# Variants of a minibinder against L-threonylcarbamoyladenylate synthase

The target is L-threonylcarbamoyladenylate synthase from Pseudomonadota.

Target sequence: MREFSSPADASNWLKEGKILIHPTEGVWGLGCNASNSSACKKISYLKKRSDKKNFILLSPSISFVLELSAELEASQIEFLESVWPGHVTVIMQANNSLSQSLKAADNTIAIRVSDHLPIKNLLNSFNDLMVSTSANISNFPTSNSLDEVKKIFDDPDVAVYAHDNGDALKPSSIIDLKTMEYIRE

Starting binder: SLEEAIYEAYEEAQDALFEQFGEDVQAAWEAAGPLSSEEFTDIYLEINKIWDVIQEGLEEAKEAALQ

Modelled complex:
């Protein structure tokens, strides 16, 4: 399995429509270019599921998110600025510039601007949305062992972005921007 | 069209295989009792060898039908 330490090399791998095992604030993730539907389907195949449930979007910046969102009030923008970059996933309405394949039936997306430095560096080089999901078989526990993750997802189209996970003990918080209610604390 | 029907049948069969795979792994998990992540990984890899053969057979059948 190929490994990349360089954000630029990992970015080129994503641009080729390939898949990364990547670090997060806590657990290993699987990610691909969000605009590549074949790569998104490959992740679902690798996770042994028929849909993209639990996929989130990782954005390089808040300004990138604001270009994709439906109309936001000043208080909502202030909230995003107060939690991002950070380990908080936000459910929000997307606008028409984002592909329907990335949106839920109610036109929402789950999105985060990460403060984990390796991911920030990757997304700054990639300069686009990355799909991300936990690096586990659907409905089964995650592993923090990179060796186990590499065995589970061993495929020619999969490479490792070889940086450490953060110290988070649990997955990101998830909050609905419209209601300001937590879906997951 | 015939092609659309073949793709639809392939997707339905693949969904059923994903479900059966999850049931097989779950049954192995429950039969073994509490597992470490390493023990789970070993069981998964053995089941996945069988799954890969079946999935390759399904892919070949789809390609043959499209010809």
């Amino acid at each position: 399995m190929r490994e990349f330490s360089s954000p630029a090399d990992a970015s080129n791998w994503l641009k080729e429509g390939k898949i990364l095992i990547h670090p997060t604030e806590g657990v290993w993730g699987l990610g691909c270019n969000a605009s590549n539907s074949s790569a998104c389907k490959k992740i679902s195949y690798l996770k042994k599921r028929s849909d993209k449930k639990n996929f989130i979007l990782l954005s390089p910046s808040i300004s990138f998110v604001l270009e994709l969102s439906a109309e936001l009030e000043a208080s909502q923008i202030e909230f995003l600025e107060s939690v991002w970059p950070g380990h908080v996933t936000v459910i929000m309405q997307a606008n028409n510039s984002l592909s329907q394949s990335l949106k839920a039936a109610d036109n929402t997306i789950a999105i985060r601007v990460s403060d984990h430095l390796p991911i920030k560096n990757l997304l700054n080089s990639f300069n686009d949305l990355m799909v991300s999901t936990s690096a586990n078989i659907s409905n089964f526990p995650t592993s923090n062992s990179l060796d186990e993750v590499k065995k589970i997802f061993d495929d020619p189209d999969v490479a490792v972005y070889a940086h450490d996970n953060g110290d988070a003990l649990k997955p990101s918080s998830i909050i609905d921007l419209k209601t300001m209610e937590y879906i997951r604390e | 069209s015939l092609e659309e029907a073949i793709y639809e049948a392939y997707e339905e069969a693949q969904d059923a295989l994903f479900e059966q795979f999850g049931e097989d792994v779950q049954a192995a998990w429950e039969a073994a009792g509490p597992l470490s992540s390493e023990e789970f990984t070993d069981i998964y890899l053995e089941i996945n060898k069988i799954w890969d053969v079946i999935q390759e057979g399904l892919e070949e059948a789809k390609e043959a039908a499209l010809q």

All structures and binding outcomes here are computed predictions, and none comes from an experiment.

## E38->I

Replacing E38 in binder helix 2 with isoleucine is predicted to leave binding about the same. The glutamate makes a backbone hydrogen bond to target E148, whereas isoleucine has no steady partner. Binder T41 also loses E148, while binder D15 gains a hydrogen bond to target S50, perhaps offsetting the losses. The starting design remains the reference, the best so far and the basis for the next mutant.

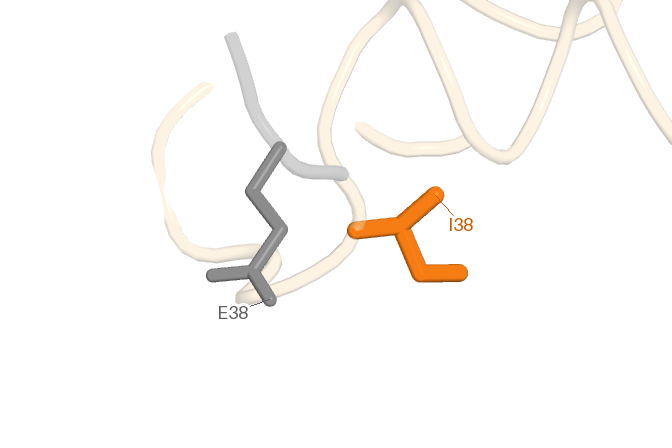
E38->I, with the old binder laid onto the new pose, the old side chain gray and the new orange; target residues, otherwise blue, are too distant to draw. Throughout, dashed lines are the polar contacts of just the one model drawn; the text follows the consensus of the predictions, so the two can differ.

## Q55->L

Leucine in place of Q55, in helix 2, is predicted to boost binding greatly. Glutamine rests against target Y45; leucine touches both Y45 and K48, and binder D15 gains a hydrogen bond to target S50. A branched hydrocarbon plausibly suits the tyrosine ring and the nonpolar stem of the lysine better than an amide does. This mutant becomes the reference.

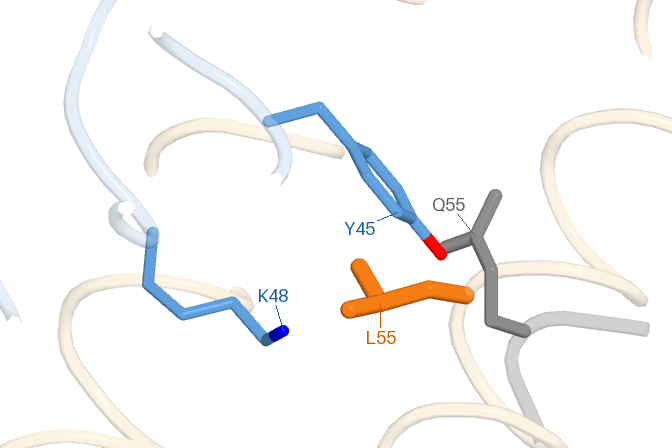
Q55->L beside target Y45 and K48.

## F18->Y/D52->N

Together, F18->Y in helix 1 and D52->N in helix 2 are predicted to boost binding. The ring at 18 keeps target K48 and R49 and trades Y45 for S44. At 52, a salt bridge to target K48 becomes a hydrogen bond. The added hydroxyl may suit this polar patch, but neither change can be credited alone. Both carry forward.

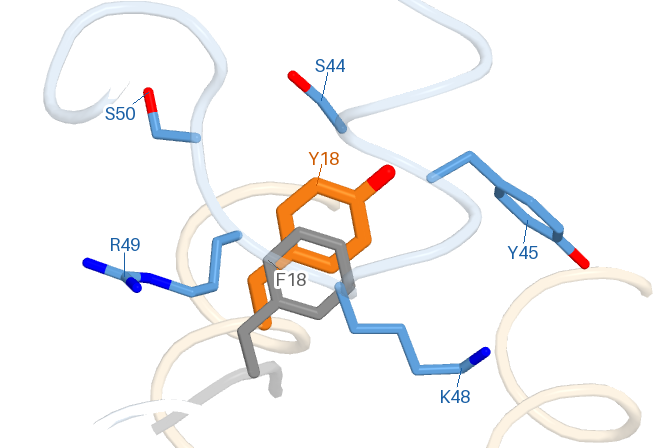
F18->Y among target S44, Y45, K48, R49 and S50.

## W29->Y/S37->R

Combining W29->Y in helix 1 with S37->R in helix 2 is predicted to diminish binding sharply. In the reference, W29 lies against target F140 and P141, and S37 hydrogen-bonds to target E148 and the S143 backbone. The mutant cannot be placed reliably on the target. A smaller ring, a bulky replacement for serine, or both could be responsible, and neither is kept.

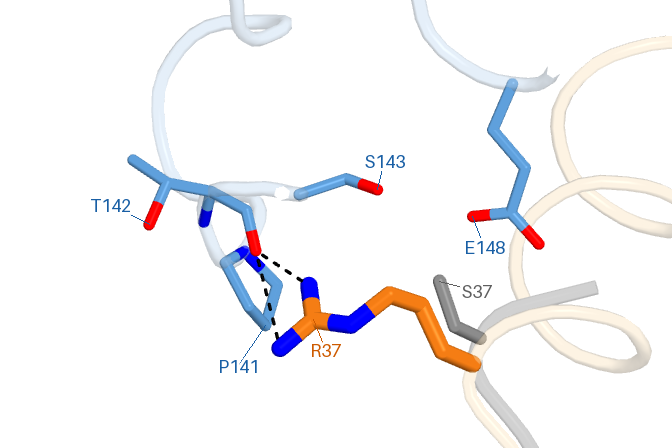
S37->R near target P141, T142, S143 and E148.

## T41->V/E56->W

The helix 2 pair T41->V/E56->W is predicted to boost binding. Threonine touches target I152, while valine reaches both I152 and E148. Binder E56 only grazes target Y45, and tryptophan finds no lasting contact. Exchanging a hydroxyl for a methyl may suit the nonpolar I152, though the two changes are not tested apart. Both enter the reference.

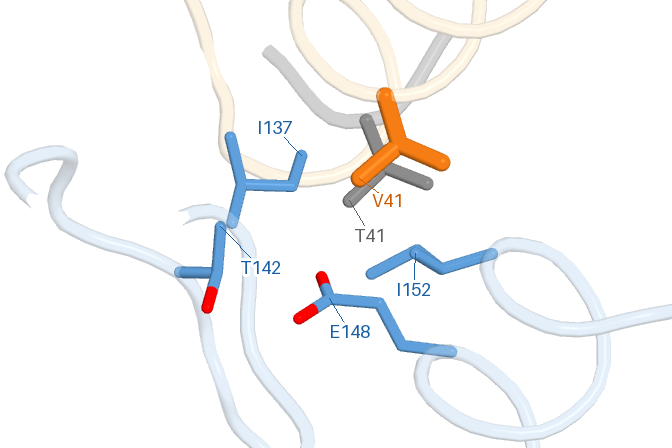
T41->V with target I137, T142, E148 and I152.

## F40->K

Lysine at F40, in helix 2, is predicted to diminish binding greatly. Phenylalanine nestles against target loop residues I137 and F140, and lysine holds neither. Binder W29 also loses target P141. This hydrophobic patch probably offers little to a flexible, charged side chain. The reference keeps F40.

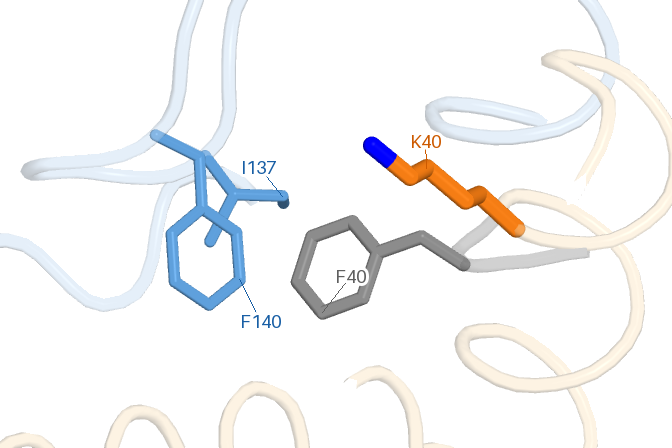
F40->K beside target I137 and F140.

## E11->H/F40->I

With E11->H in helix 1 and F40->I in helix 2, predicted binding diminishes steeply. Binder E11 merely brushes target K41, whereas histidine touches and hydrogen-bonds to target D51. Isoleucine at 40 loses both target I137 and F140. The new polar contact apparently cannot repay the lost packing, and the pair is dropped.

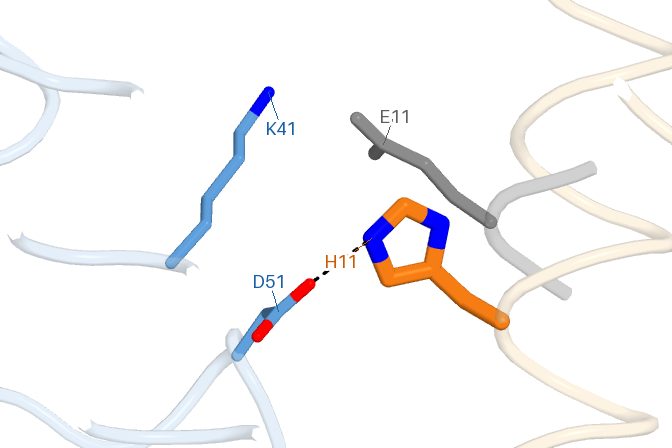
E11->H with target K41 and D51.

## F40->I

On its own, F40->I is also predicted to diminish binding greatly, so the previous loss does not require E11->H. Isoleucine here retains target F140 but loses I137, and binder Q26 parts from F140. Hydrophobicity alone seems insufficient: the site may need the reach and flat face of a ring. The reference stands.

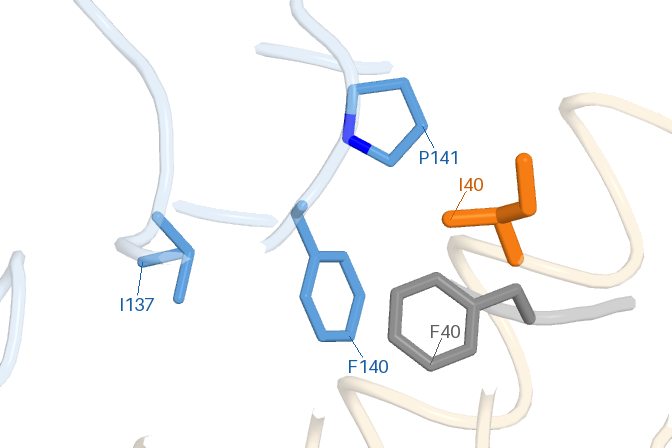
F40->I near target I137, F140 and P141.

## Y18->T/F21->W

The helix 1 changes Y18->T/F21->W are predicted to diminish binding strongly. In the current reference, Y18 spans target S44, Y45, K48, R49 and S50; threonine misses S44 and S50. Position 21 touches target K48 with either ring. The binder shifts, gaining contacts with target K41 and Y45 but losing others with I137, P141 and K151. Either size change might drive the shift, and neither is retained.

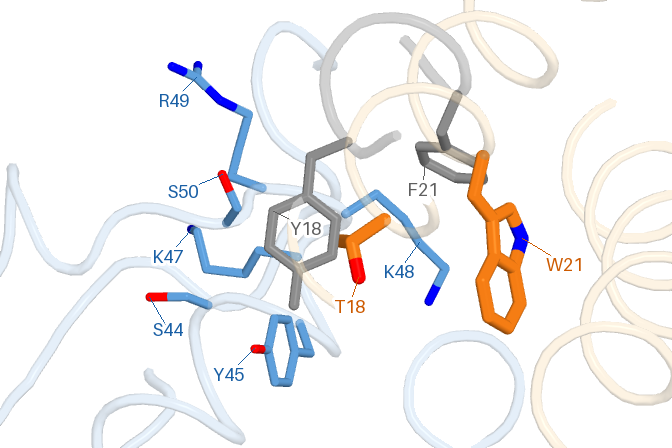
Y18->T/F21->W with target S44, Y45, K47, K48, R49 and S50.

## L55->H

Histidine at L55, in helix 2, is predicted to diminish binding by a wide margin. It keeps target Y45 but loses K48, just the pattern seen with glutamine. This supports the inference that leucine helps by covering both residues. Leucine stays.

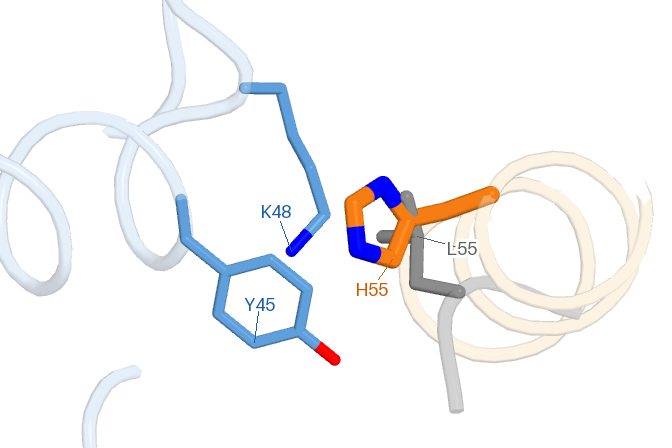
L55->H beside target Y45 and K48.

## Y44->R

Changing Y44 in helix 2 to arginine is predicted to diminish binding severely. Tyrosine leans on target I137, while the mutant has no dependable bound arrangement. A charged chain is probably a poor substitute for a ring beside isoleucine. The reference is unchanged.

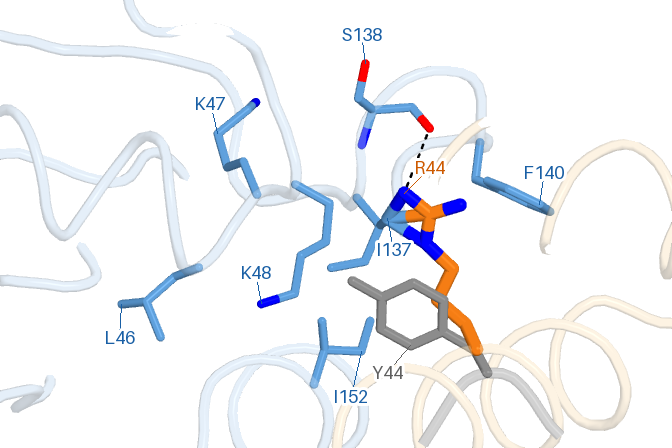
Y44->R amid target L46, K47, K48, I137, S138, F140 and I152.

## L45->E

L45->E, also in helix 2, is predicted to diminish binding greatly. Leucine lies along target K151. Although glutamate could in principle pair with that lysine, the binder's position becomes uncertain. The useful contact is likely with the lysine's hydrocarbon stem, and L45 is kept.

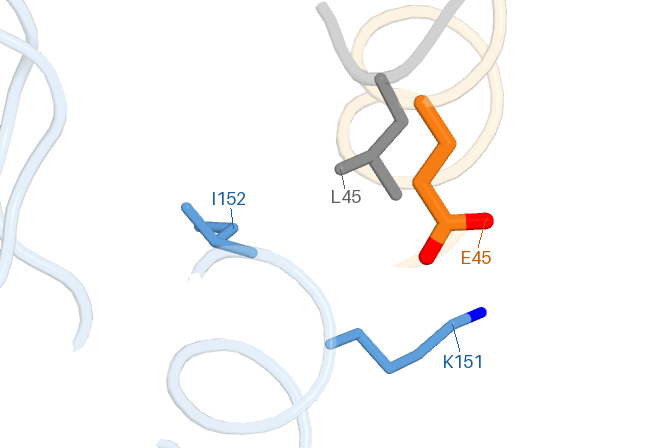
L45->E near target K151 and I152.

## S37->N/L55->Y

Making S37->N and L55->Y together in helix 2 is predicted to diminish binding sharply. Asparagine gives up serine's hydrogen bonds to target S143 and E148, only skimming the latter. Tyrosine retains target Y45 but not K48. Binder W56 gains a hydrogen bond and packing with Y45, apparently too little compensation. The loss cannot be divided between the changes, and both are discarded.

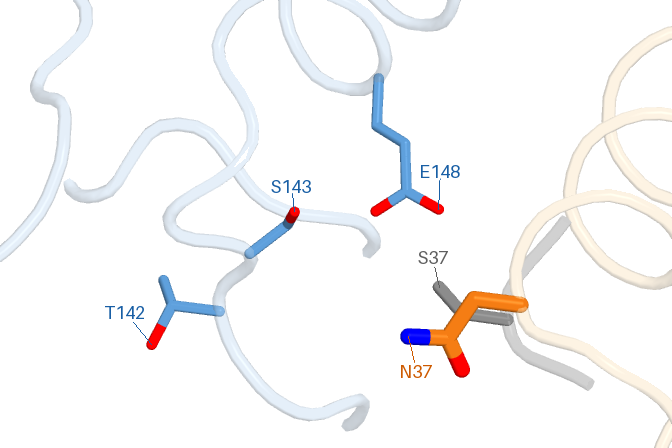
S37->N with target T142, S143 and E148.

## Y44->F

Removing a hydroxyl in helix 2, Y44->F, is predicted to diminish binding greatly. The ring keeps target I137 and adds I152, so its own contacts do not explain the result. Elsewhere, amid some gains, binder Y18 loses target S44 and S50, and binder Q26 loses target F140, suggesting an indirect effect. Tyrosine remains.

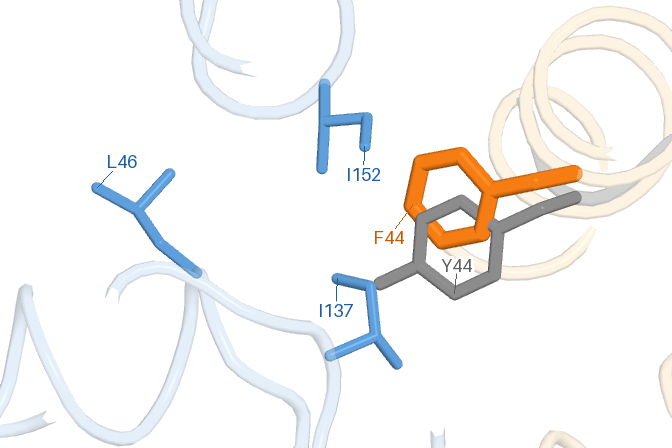
Y44->F beside target L46, I137 and I152.

## Y18->S/F40->Y

Pairing Y18->S in helix 1 with F40->Y in helix 2 is predicted to diminish binding heavily. The reference rings cover the target's K48 region and its I137 and F140 patch, respectively; the mutant yields no trustworthy complex. Serine may be too small, or the added hydroxyl at 40 unwelcome, or both. Neither carries forward.

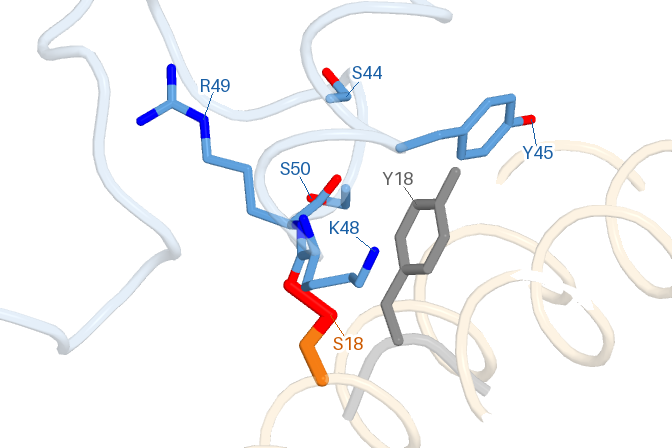
Y18->S among target S44, Y45, K48, R49 and S50.

## Y18->E

Glutamate at Y18, in helix 1, is predicted to diminish binding greatly. Tyrosine's broad contact gives way to a faint touch on target N139, and the binder moves, its F21 leaving target K48 for F140. Despite the positive charges of target K48 and R49, a ring seems to serve better here than an acid. The reference keeps Y18.

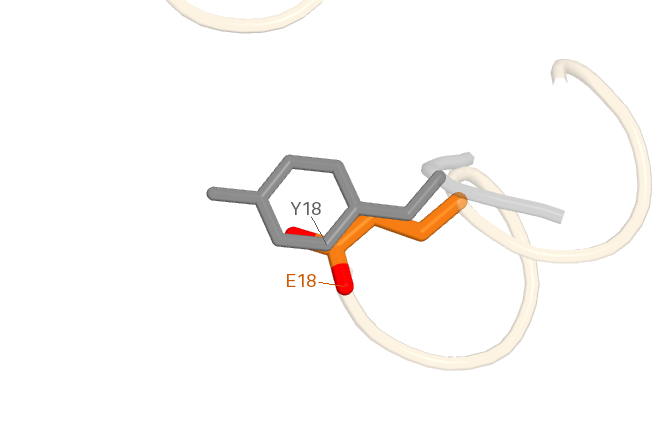
Y18->E, with the old binder laid onto the new pose and no target residue near enough to draw.

## V25->F/L55->A

V25->F in helix 1, joined by L55->A in helix 2, is predicted to diminish binding steeply. Valine meets target F140, and leucine meets target Y45 and K48, but the mutant's placement is too uncertain to assign contacts. Crowding at 25 and a gap at 55 are both plausible. The pair is set aside.

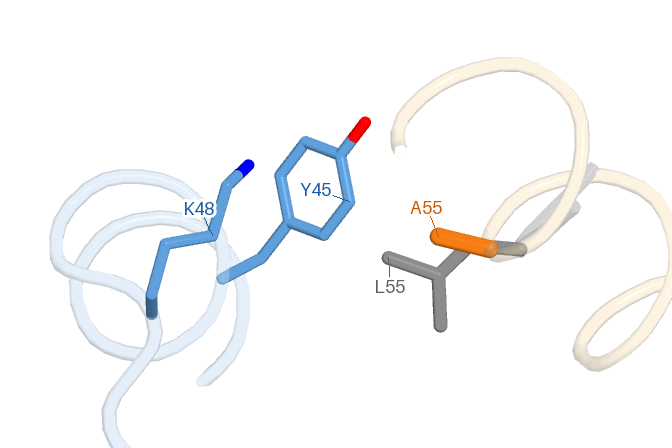
L55->A beside target Y45 and K48.

## E11->K/F21->K

Two lysines in helix 1, E11->K/F21->K, are predicted to diminish binding severely. In the reference, E11 lies at the edge of target K41 and F21 rests on target K48. No reliable arrangement emerges for the mutant, possibly because of charge repulsion, the missing ring, or both. The reference holds.

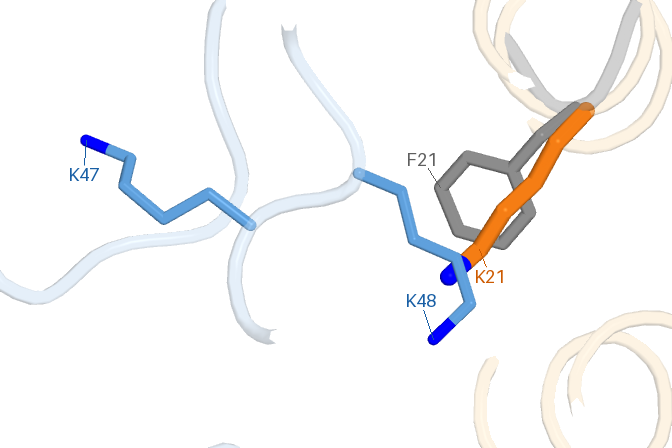
F21->K near target K47 and K48, with the mutant laid onto the earlier design's pose.

## The overall design and what the target wants

The best design carries F18->Y/T41->V/D52->N/Q55->L/E56->W. It is predicted to bind far better than the start, with a confidently modelled interface.

Final binder: SLEEAIYEAYEEAQDALYEQFGEDVQAAWEAAGPLSSEEFVDIYLEINKIWNVILWGLEEAKEAALQ

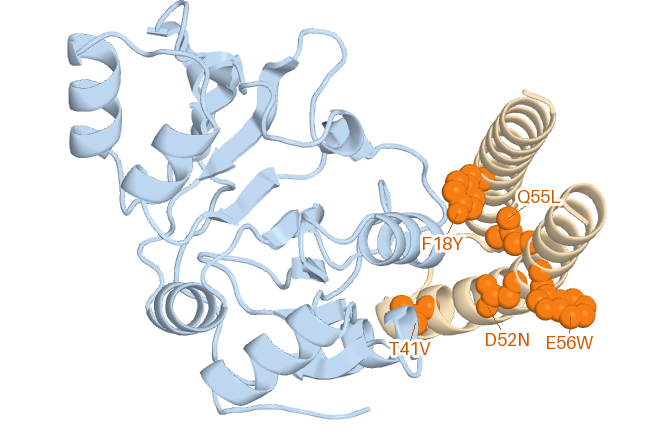
The whole final complex, with the target pale blue, the binder pale orange and side chains that differ from the start as orange spheres.

Around target Y45 and K48, the predictions favor broad packing: binder Y18, F21, W51 and L55 surround the lysine, while N48 and N52 hydrogen-bond to it. Leucine at 55 is the only gain traced to a single change, and it outperforms both glutamine and histidine.

Along the target loop from I137 to P141, they favor aromatic rings, specifically phenylalanine at binder position 40 and tyrosine at 44, supported by V25, Q26 and W29. Near target E148, K151 and I152, the favored binder offers a small hydrogen-bonding serine at 37 and aliphatic side chains at 41 and 45, although positions 37 and 41 are varied only in pairs.

The predictions argue against putting charge at packing positions 18, 40, 44 and 45, even where an opposite charge lies nearby. They also warn against assuming that similar side chains are interchangeable, since both F40->I and Y44->F carry a large predicted cost.